# Variants of an antibody Fv against a molybdopterin synthase sulfur carrier subunit

The target is the molybdopterin synthase sulfur carrier subunit from Actinomycetes: MQVIRVHYWAAARSAAGVAEEDVDVPGPVTLADLRADLVRRHPESDRLADVIKVCSVVIGDRPVSSSDPGSVLVEPGDTVEFLPPFAGG

The starting Fv, numbered sequentially along each chain: VH: QVQLVQSGAEVKKPGASVKVSCKGSGYTFTSYYMHWVRQAPGQRLEWIGEIDPEKGAAKYNQKFKGRVTLTVDISASTAYMELSSLRSEDTAVYYCARDPNFPPQKLDIWGQGTLVTVSS VL: DVVMTQSPLSLPVTPGEPASISCRSSQSIDDLDDYNYLNWYLQKPGQSPQLLIYGISNRASGVPDRFSGSGSGTDFTLKISRVEAEDVGVYYCMQVGIKSSTFGQGTKVEIK

Modelled complex:
């Protein structure tokens, strides 16, 4: 079984209701597909979709610089961190 | 061999309920969402809802206004759709369809369909 | 809700000739959540629907290369480069959304 680990920080954690979860995957998936799956897993959250869209994403130790999550590949064994922007700056 | 086998045709009166079963085989049942889709005679396909069999969490098309309940029995690898307060407009073929979740709602395997006829 | 509109609703074809089916959405898929997809299904006479195309342009396993999908925004197209007798049936486009999914009316393809 192939697994991607997801960590939620700050507002993303509040929106998801958990700090982390494992996602079973058939193989490499796009970040866009991963985000959609995470939203589907939390049907009682009315805010997770909106928060996750504005998060910075780190895969392993590497920040994602692309603005197109459909072009970003996440491999089994990766850890994906969702870091929402901080208020005020 | 992956397949979805549904329960047989049903004839119901208005106001009754119907429960359609869909048994999955040849795959890990809890790794795939199960969807329900119906098709009234001469009409388009209509999405009813989906259920995550691992969590038992379901999501429904609002048009059914709480008349539909989706459940699973993991030990039997079987999903169920129950539709209550039946009307003649609910006469349709009801399908289950499997969703590998990546990409979402890629309904790759469909059951054979179950005809539900509602007549007074 | 996103409304999907197919054209034509009926498409008589001669075997060996190309066919093209249009699907339009009431909202641009590019303007929705970045997780919106368009799939195509074929329902042959007396059969359950079967997946042809997913994610606008990806052929499902076992689908011949004469089928292709394209489009963006509000306009999507399924093309059959050379229609065969086994291609008869009703073709549906399906918009996939996070909250719900919507099918088009269907396009009945038949041999004339």
């Amino acid at each position: 079984m192939q697994v991607i680990r997801v960590h939620y920080w700050a507002a993303a954690r509040s929106a998801a209701g958990v700090a982390e979860e494992d996602v079973d995957v058939p193989g490499p998936v796009t970040l866009a597909d991963l985000r959609a799956d995470l939203v589907r897993r939390h049907p009682e959250s009315d805010r997770l979709a909106d928060v996750i869209k504005v998060c910075s994403v780190v895969i392993g130790d590497r920040p994602v610089s692309s603005s197109d999550p459909g072009s970003v590949l996440v491999e089994p064994g990766d850890t994906v961190e969702f870091l929402p922007p901080f208020a005020g700056g | 061999q992956v397949q979805l086998v549904q329960s047989g045709a049903e004839v119901k009166k208005p106001g009754a309920s119907v429960k359609v079963s869909c048994k999955g085989s040849g795959y890990t049942f809890t790794s795939y969402y199960m969807h329900w889709v119906r098709q009234a005679p001469g009409q388009r396909l209509e999405w009813i809802g989906e259920i995550d069999p691992e969590k038992g969490a379901a999501k429904y098309n609002q048009k059914f206004k709480g008349r539909v309940t989706l459940t699973v029995d993991i030990s039997a690898s079987t999903a169920y759709m129950e539709l209550s307060s039946l009307r003649s407009e609910d006469t349709a073929v009801y399908y289950c369809a499997r969703d590998p979740n990546f990409p979402p709602q890629k309904l790759d395997i469909w059951g054979q369909g179950t005809l539900v006829t509602v007549s007074s | 809700d996103v409304v999907m509109t197919q054209s034509p609703l009926s498409l008589p074809v001669t075997p060996g000739e190309p066919a093209s089916i249009s699907c339009r959405s009431s909202q641009s898929i590019d303007d929705l959540d970045d997780y919106n997809y368009l799939n195509w299904y074929l329902q042959k006479p007396g059969q359950s629907p079967q997946l042809l195309i997913y994610g606008i342009s990806n052929r499902a396993s076992g689908v011949p290369d004469r089928f292709s999908g394209s489009g963006s925004g509000t306009d999507f197209t399924l093309k059959i480069s050379r229609v065969e007798a086994e291609d008869v049936g009703v073709y549906y486009c399906m918009q996939v959304g996070i909250k719900s999914s919507t099918f088009g009316q269907g396009t009945k393809v038949e041999i004339k």

All structures and outcomes are computed rather than measured, each effect reflecting how favorable a predicted interface looks.

Mutant 1 changes VH tyrosine 33 to glutamine and VH lysine 55 to aspartate. The starting Fv has no reliable placement on the target, so its contacts are unknown. The pair is expected to hurt. The mutant cannot be placed reliably either, leaving the cause unclear.

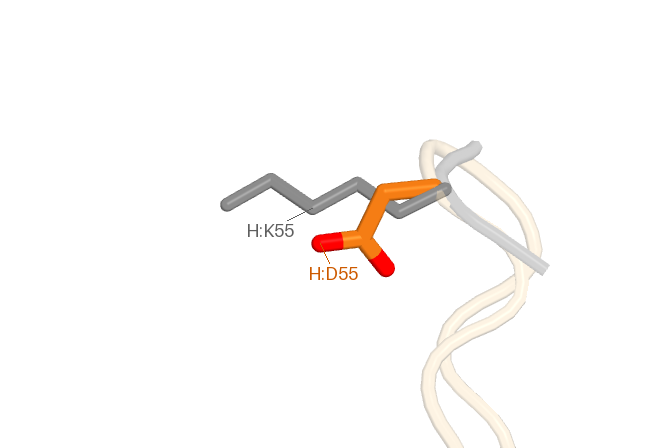
VH lysine 55 to aspartate, old side chain gray and new orange, with no target residue (otherwise blue) near enough to draw. The close-ups each come from a single predicted structure, whose polar contacts are dashed; some don't hold up in repeat predictions, and the text doesn't count them.

Mutant 2 changes VH glutamate 50 to tryptophan, phenylalanine 102 to arginine and proline 103 to leucine, again with no known contacts. This is predicted to diminish binding. No trustworthy pose emerges to explain why, and the start remains the working design.

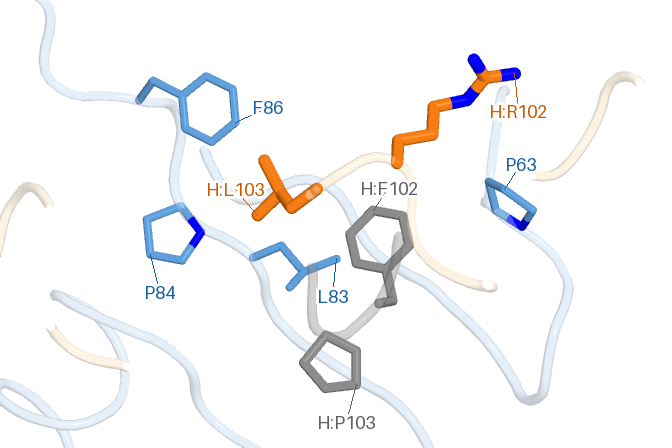
VH phenylalanine 102 to arginine and proline 103 to leucine, with target Pro63, Leu83, Pro84 and Phe86.

Mutant 3 changes VH serine 31 to tyrosine, glutamate 54 to arginine and aspartate 99 to methionine. It is predicted to boost binding greatly and becomes the working design. VH Tyr31 now rests on target Val25 and Pro26 and hydrogen-bonds to the Val25 backbone. VH Arg54 forms a salt bridge with target Asp37, though near the like-charged Arg41, and VH Met99 meets target Arg40. Gripping both a loop and a helix may settle the pose.

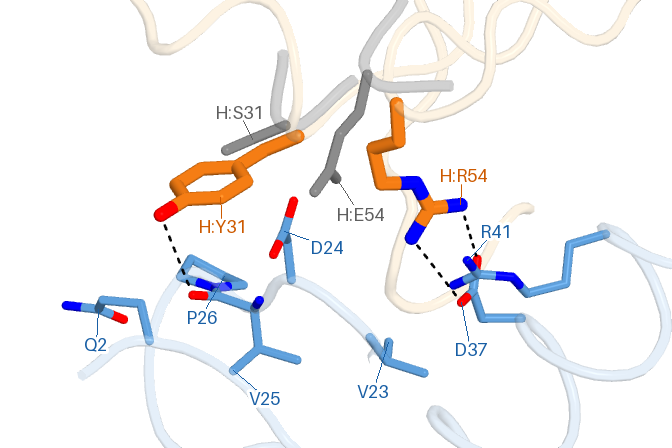
VH serine 31 to tyrosine and glutamate 54 to arginine, with target Val25, Pro26, Asp37 and Arg41.

Mutant 4 changes VH aspartate 52 to glutamate, arginine 54 to glutamate and asparagine 101 to arginine. Beforehand, VH Asp52 grazes target Arg41, while VH Arg54 pairs with target Asp37 and VH Asn101 just reaches it. The set is expected to help and is carried forward. Both glutamates form salt bridges with target Arg41, VH Glu54 also bonds to the target Asp24 backbone, and VH Arg101 takes over the bridge to Asp37. The charges probably match the helix better this way.

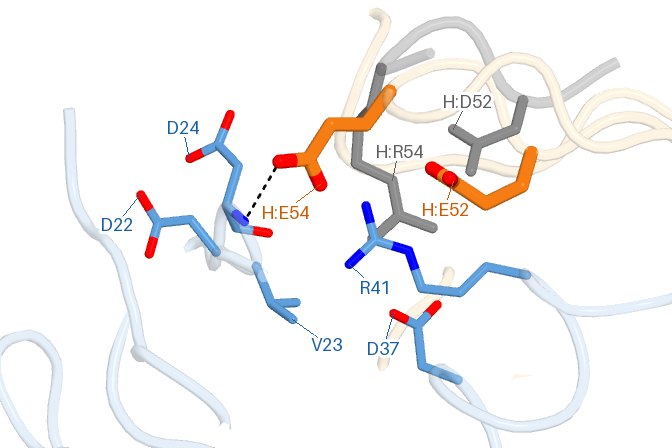
VH arginine 54 to glutamate and aspartate 52 to glutamate, with target Asp24, Asp37 and Arg41.

Mutant 5 changes VH lysine 55 to histidine and arginine 101 to asparagine. The lysine bonds to the backbone of target Arg41, and the arginine pairs with target Asp37. Binding is predicted to diminish sharply. VH His55 still hydrogen-bonds to Arg41, but VH Asn101 only skims the helix, making the lost salt bridge the likelier cause.

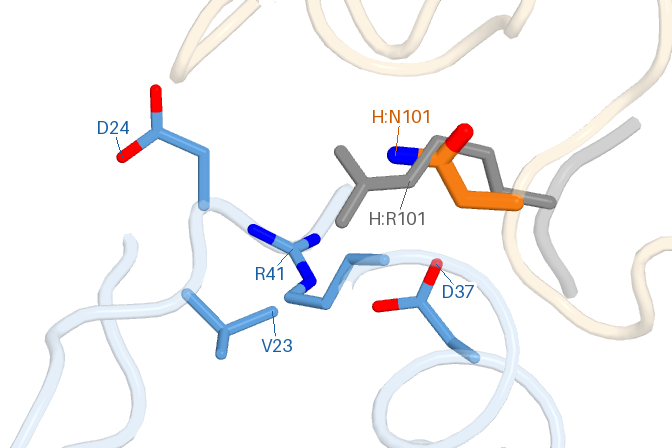
VH arginine 101 to asparagine, with target Asp37 and Arg41.

Mutant 6 changes VH threonine 30 to alanine, VH tyrosine 31 to lysine and VL tyrosine 35 to isoleucine. The VH pair touches the target loop from Asp24 to Pro26, and the VL tyrosine lies on target Ala36. These changes are expected to hurt badly. VL Ile35 contacts target Ala32 and Ala36, but both new VH residues let go, and VH Glu52 loses its salt bridge. A looser hold on the loop probably contributes.

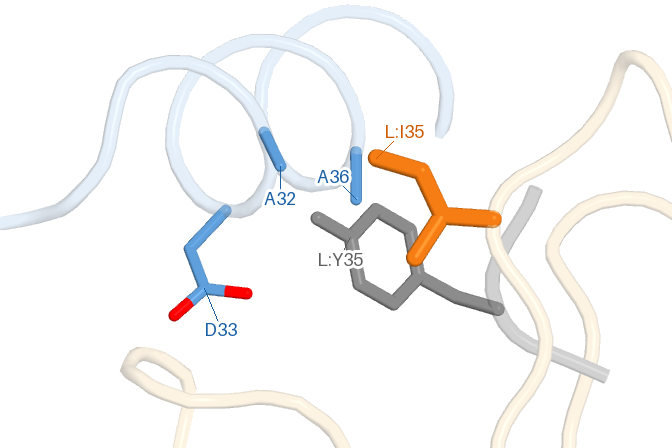
VL tyrosine 35 to isoleucine, with target Ala32, Asp33 and Ala36.

Mutant 7 changes VH tyrosine 31 to tryptophan and phenylalanine 102 to serine. Both old rings cover target Val25 and Pro26, and the phenylalanine also reaches Val29, Asp33 and Asp37. The pair is predicted to diminish binding severely. The Fv shifts, with VH Trp31 on target Asp61 to Pro63 and VH Ser102 at target Gly60 and Glu81. Serine is probably too small to anchor the former pose.

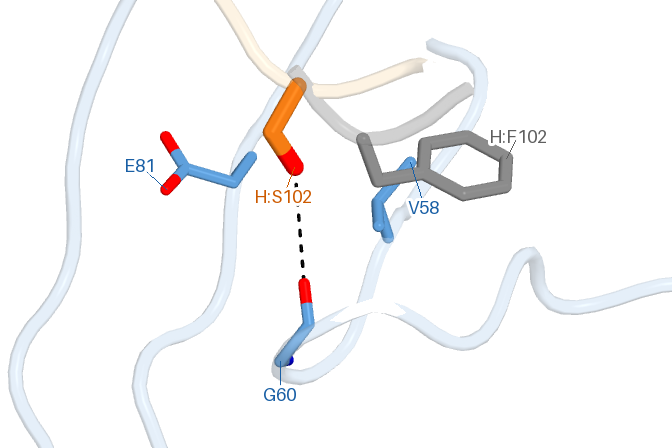
VH phenylalanine 102 to serine, with target Val58, Gly60 and Glu81.

Mutant 8 changes VH tyrosine 33 to aspartate, VH phenylalanine 102 to histidine and VL glycine 97 to glutamine. The tyrosine hydrogen-bonds to target Asp37, the phenylalanine spans loop and helix, and the glycine backbone bonds to target Arg40. Together they are expected to hurt greatly. The pose moves, VH His102 lands on target Val58, and the other two find no stable partner. Any of the lost contacts could be responsible.

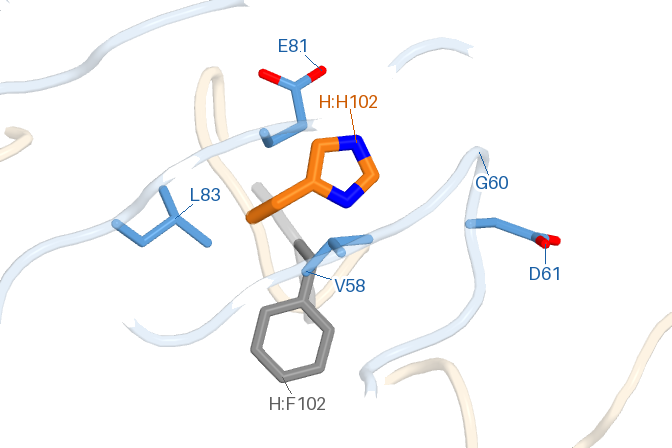
VH phenylalanine 102 to histidine, with target Val58, Gly60 and Glu81.

Mutant 9 changes VH proline 103 to glycine and VL aspartate 34 to leucine. The old residues only brush target Asp33 and Lys53, respectively. Predicted to boost binding, this becomes the working design. The VH Gly103 backbone hydrogen-bonds to target Asp33, and VL Leu34 nestles against target Arg35, Ile52 and Lys53. Glycine offers flexibility and an amide hydrogen that proline lacks, while leucine suits isoleucine and the nonpolar stems of basic residues. Either or both may explain the gain.

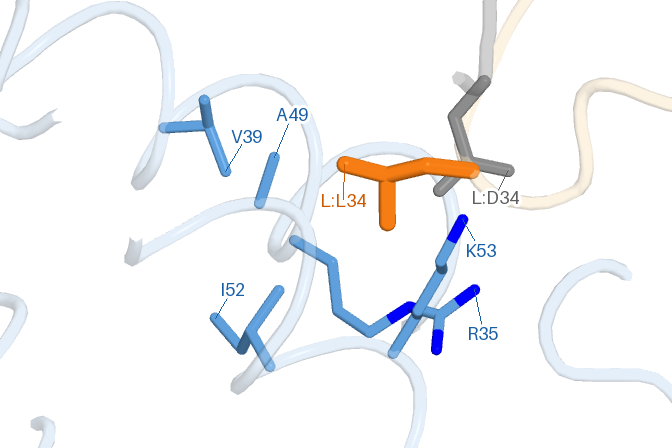
VL aspartate 34 to leucine, with target Arg35, Ile52 and Lys53.

Mutant 10 changes VH alanine 57 to phenylalanine, VH glutamine 105 to aspartate and VL tyrosine 35 to aspartate. The alanine touches target Arg41 and Pro43, while the glutamine and tyrosine hydrogen-bond to target Arg40 and Asp33, respectively. The combination is expected to hurt. VH Phe57 finds no new partner and VH Asp105 forms a salt bridge with Arg40, but VL Asp35 faces target Asp33, where repulsion may outweigh that bridge.

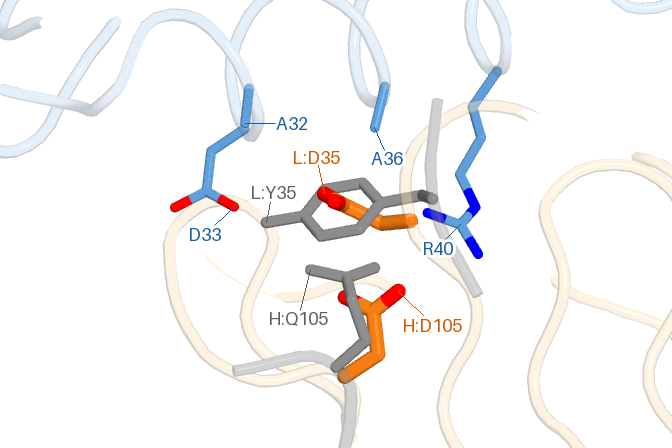
VL tyrosine 35 to aspartate and VH glutamine 105 to aspartate, with target Asp33, Ala36 and Arg40.

Mutant 11 changes VH tyrosine 31 to leucine, tyrosine 33 to aspartate and alanine 58 to methionine. The first covers target Val25 and Pro26, the second engages Asp37 and Arg40, and the third grazes Pro43. Predicted binding is about the same, so the working design stays. VH Leu31 still covers the loop, VH Asp33 loses contact and VH Met58 remains marginal. Neither tyrosine appears indispensable.

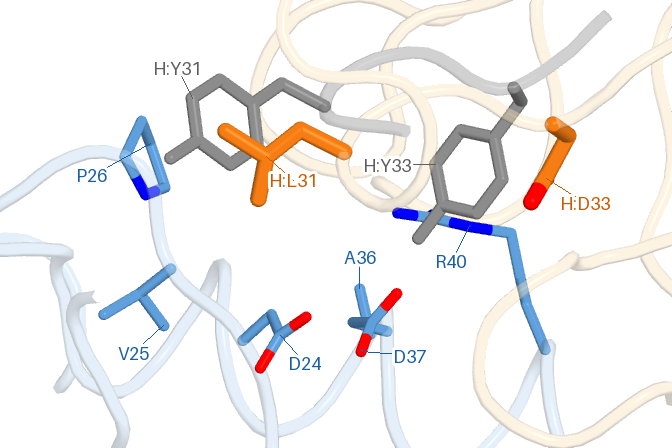
VH tyrosine 31 to leucine and tyrosine 33 to aspartate, with target Val25, Pro26, Asp37 and Arg40.

Mutant 12 changes VH glutamate 52 to aspartate, VH lysine 55 to phenylalanine and VL tyrosine 35 to phenylalanine. Both VH residues lean on target Arg41, and the tyrosine bonds to target Asp33. This is predicted to diminish binding steeply. VH Phe55 keeps contact with Arg41, but the shorter VH Asp52 does not. VL Phe35, lacking the hydroxyl, leaves Asp33 for a target patch including Val39, Ala49 and Lys53. Both losses plausibly matter.

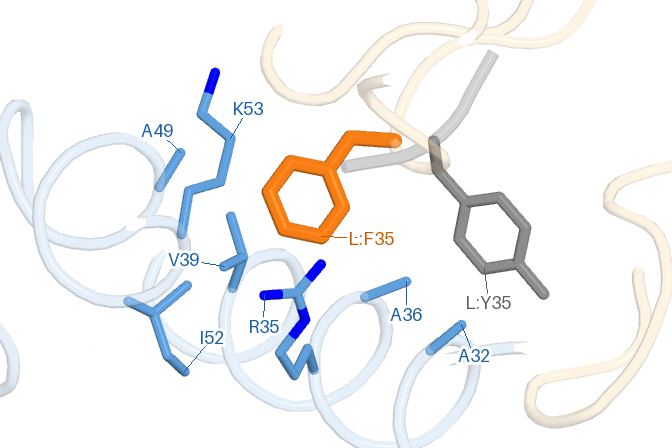
VL tyrosine 35 to phenylalanine, with target Arg35, Ala36, Val39, Ala49 and Lys53.

Mutant 13 changes VH tyrosine 33 to glutamine, glutamate 54 to asparagine and lysine 59 to tryptophan. The tyrosine bonds to target Asp37, the glutamate links target Asp24 and Arg41, and the lysine sits near target Arg40. Little difference is expected, and the mutant is not kept. VH Gln33 and Asn54 give up those bonds, but VH Trp59 bonds to the Arg40 backbone and covers target Pro43, perhaps compensating.

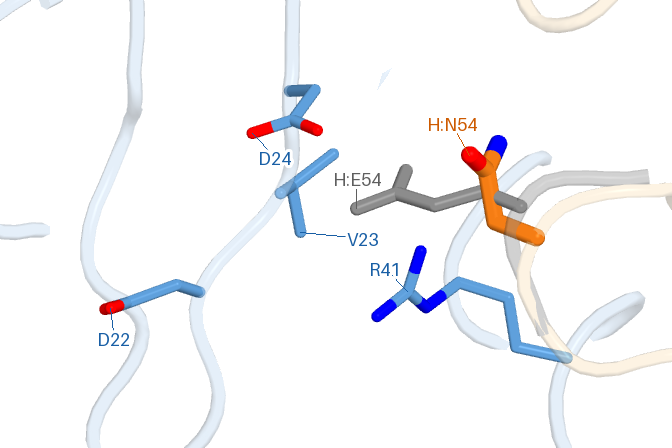
VH glutamate 54 to asparagine, with target Asp24 and Arg41.

Mutant 14 changes VH glycine 103 to serine and VL aspartate 33 to threonine. The glycine backbone bonds to target Asp33, and the VL aspartate skims target Arg35 and Lys53. The pair is expected to hurt. VL Thr33 has no lasting contact and VH Ser103 loses the backbone bond, possibly because a side chain restricts the loop's shape.

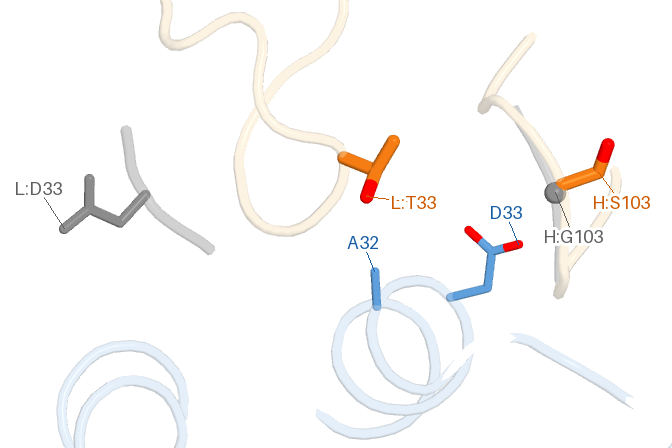
VL aspartate 33 to threonine and VH glycine 103 to serine, with target Ala32 and Asp33.

Mutant 15 changes VH lysine 55 to threonine, VH glycine 103 to histidine and VL tyrosine 35 to histidine. The lysine touches target Arg41, and the other two hydrogen-bond to target Asp33. Binding is predicted to diminish. VH Thr55 stays against Arg41, but neither histidine bonds to Asp33, which likely accounts for the decline.

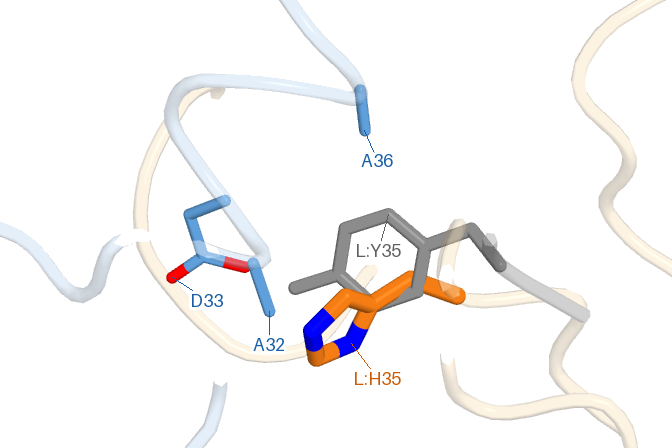
VL tyrosine 35 to histidine, with target Ala32, Asp33 and Ala36.

Mutant 16 changes VH arginine 101 to asparagine and VL valine 96 to tyrosine. The arginine pairs with target Asp37, while the valine hardly reaches target Arg40. These changes are expected to hurt considerably. VL Tyr96 gains a hydrogen bond to Arg40, but VH Asn101 cannot form the salt bridge. The parallel with mutant 5 points to that bridge, although neither mutant isolates it.

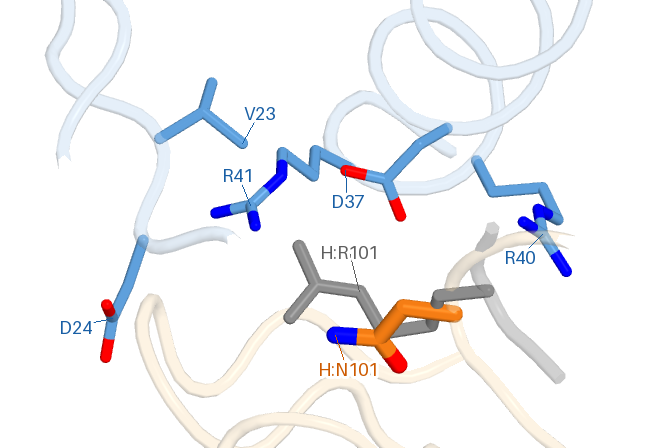
VH arginine 101 to asparagine, with target Asp37, Arg40 and Arg41.

Mutant 17 changes VH tyrosine 31 to asparagine, lysine 59 to arginine and phenylalanine 102 to glycine. Both rings cover target Val25 and Pro26, and the lysine lies near target Arg40. The set is predicted to diminish binding greatly. VH Arg59 and Gly102 gain hydrogen bonds to the target, at the Arg40 backbone and Asp37 respectively, while VH Asn31 only grazes target Asp24. These polar contacts apparently cannot replace the nonpolar packing.

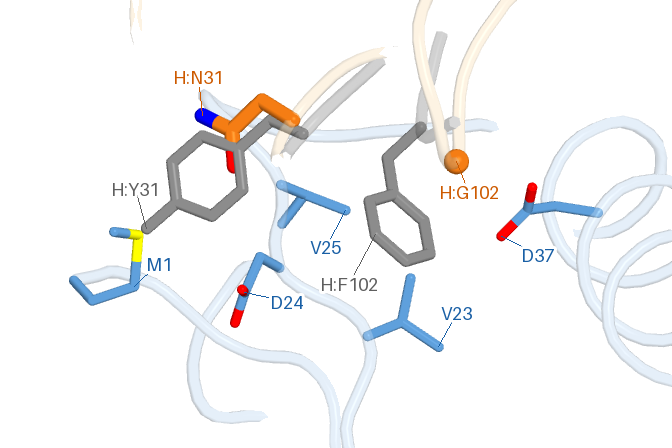
VH phenylalanine 102 to glycine and tyrosine 31 to asparagine, with target Asp24, Val25 and Asp37.

The best design overall is mutant 9, which builds on mutants 3 and 4 and is predicted to bind far better than the start. It carries VH Tyr31, Glu52, Met99, Arg101 and Gly103 plus VL Leu34, with VH position 54 back at glutamate.

Its sequence: VH: QVQLVQSGAEVKKPGASVKVSCKGSGYTFTYYYMHWVRQAPGQRLEWIGEIEPEKGAAKYNQKFKGRVTLTVDISASTAYMELSSLRSEDTAVYYCARMPRFGPQKLDIWGQGTLVTVSS VL: DVVMTQSPLSLPVTPGEPASISCRSSQSIDDLDLYNYLNWYLQKPGQSPQLLIYGISNRASGVPDRFSGSGSGTDFTLKISRVEAEDVGVYYCMQVGIKSSTFGQGTKVEIK

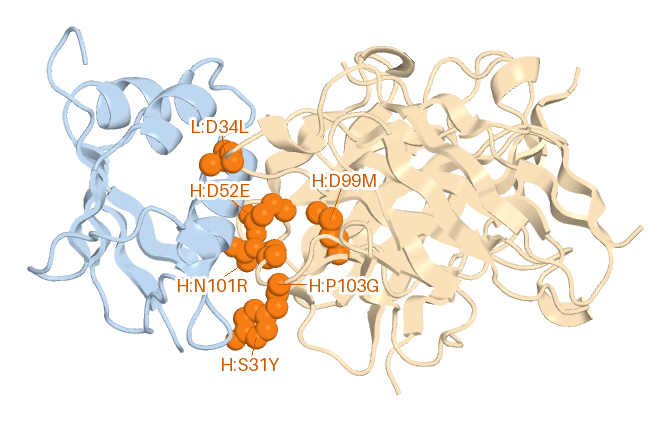
The final complex, target pale blue and binder pale orange, with side chains that differ from the start as orange spheres.

The predictions favor a binder that holds both the target's Asp24 to Pro26 loop and its Asp33 to Arg41 helix, though individual roles are inferred from grouped changes. The loop calls for nonpolar cover: phenylalanine at VH 102, and tyrosine or perhaps leucine at VH 31. The helix calls for matched charges, with VH Arg101 facing target Asp37, VH Glu50 facing Arg40, and VH Glu52 and Glu54 around Arg41. Target Asp33 is best served by hydrogen bonds from VL Tyr35 and the VH Gly103 backbone, and the patch around target Ile52 by leucine at VL 34.

VH positions 33, 54, 58 and 59 appear more tolerant, at least in some combinations. The predictions argue against small or polar residues at VH 102, a short neutral one at VH 101, a side chain at VH 103, and replacing VL Tyr35, whether with an acid or a nonpolar residue.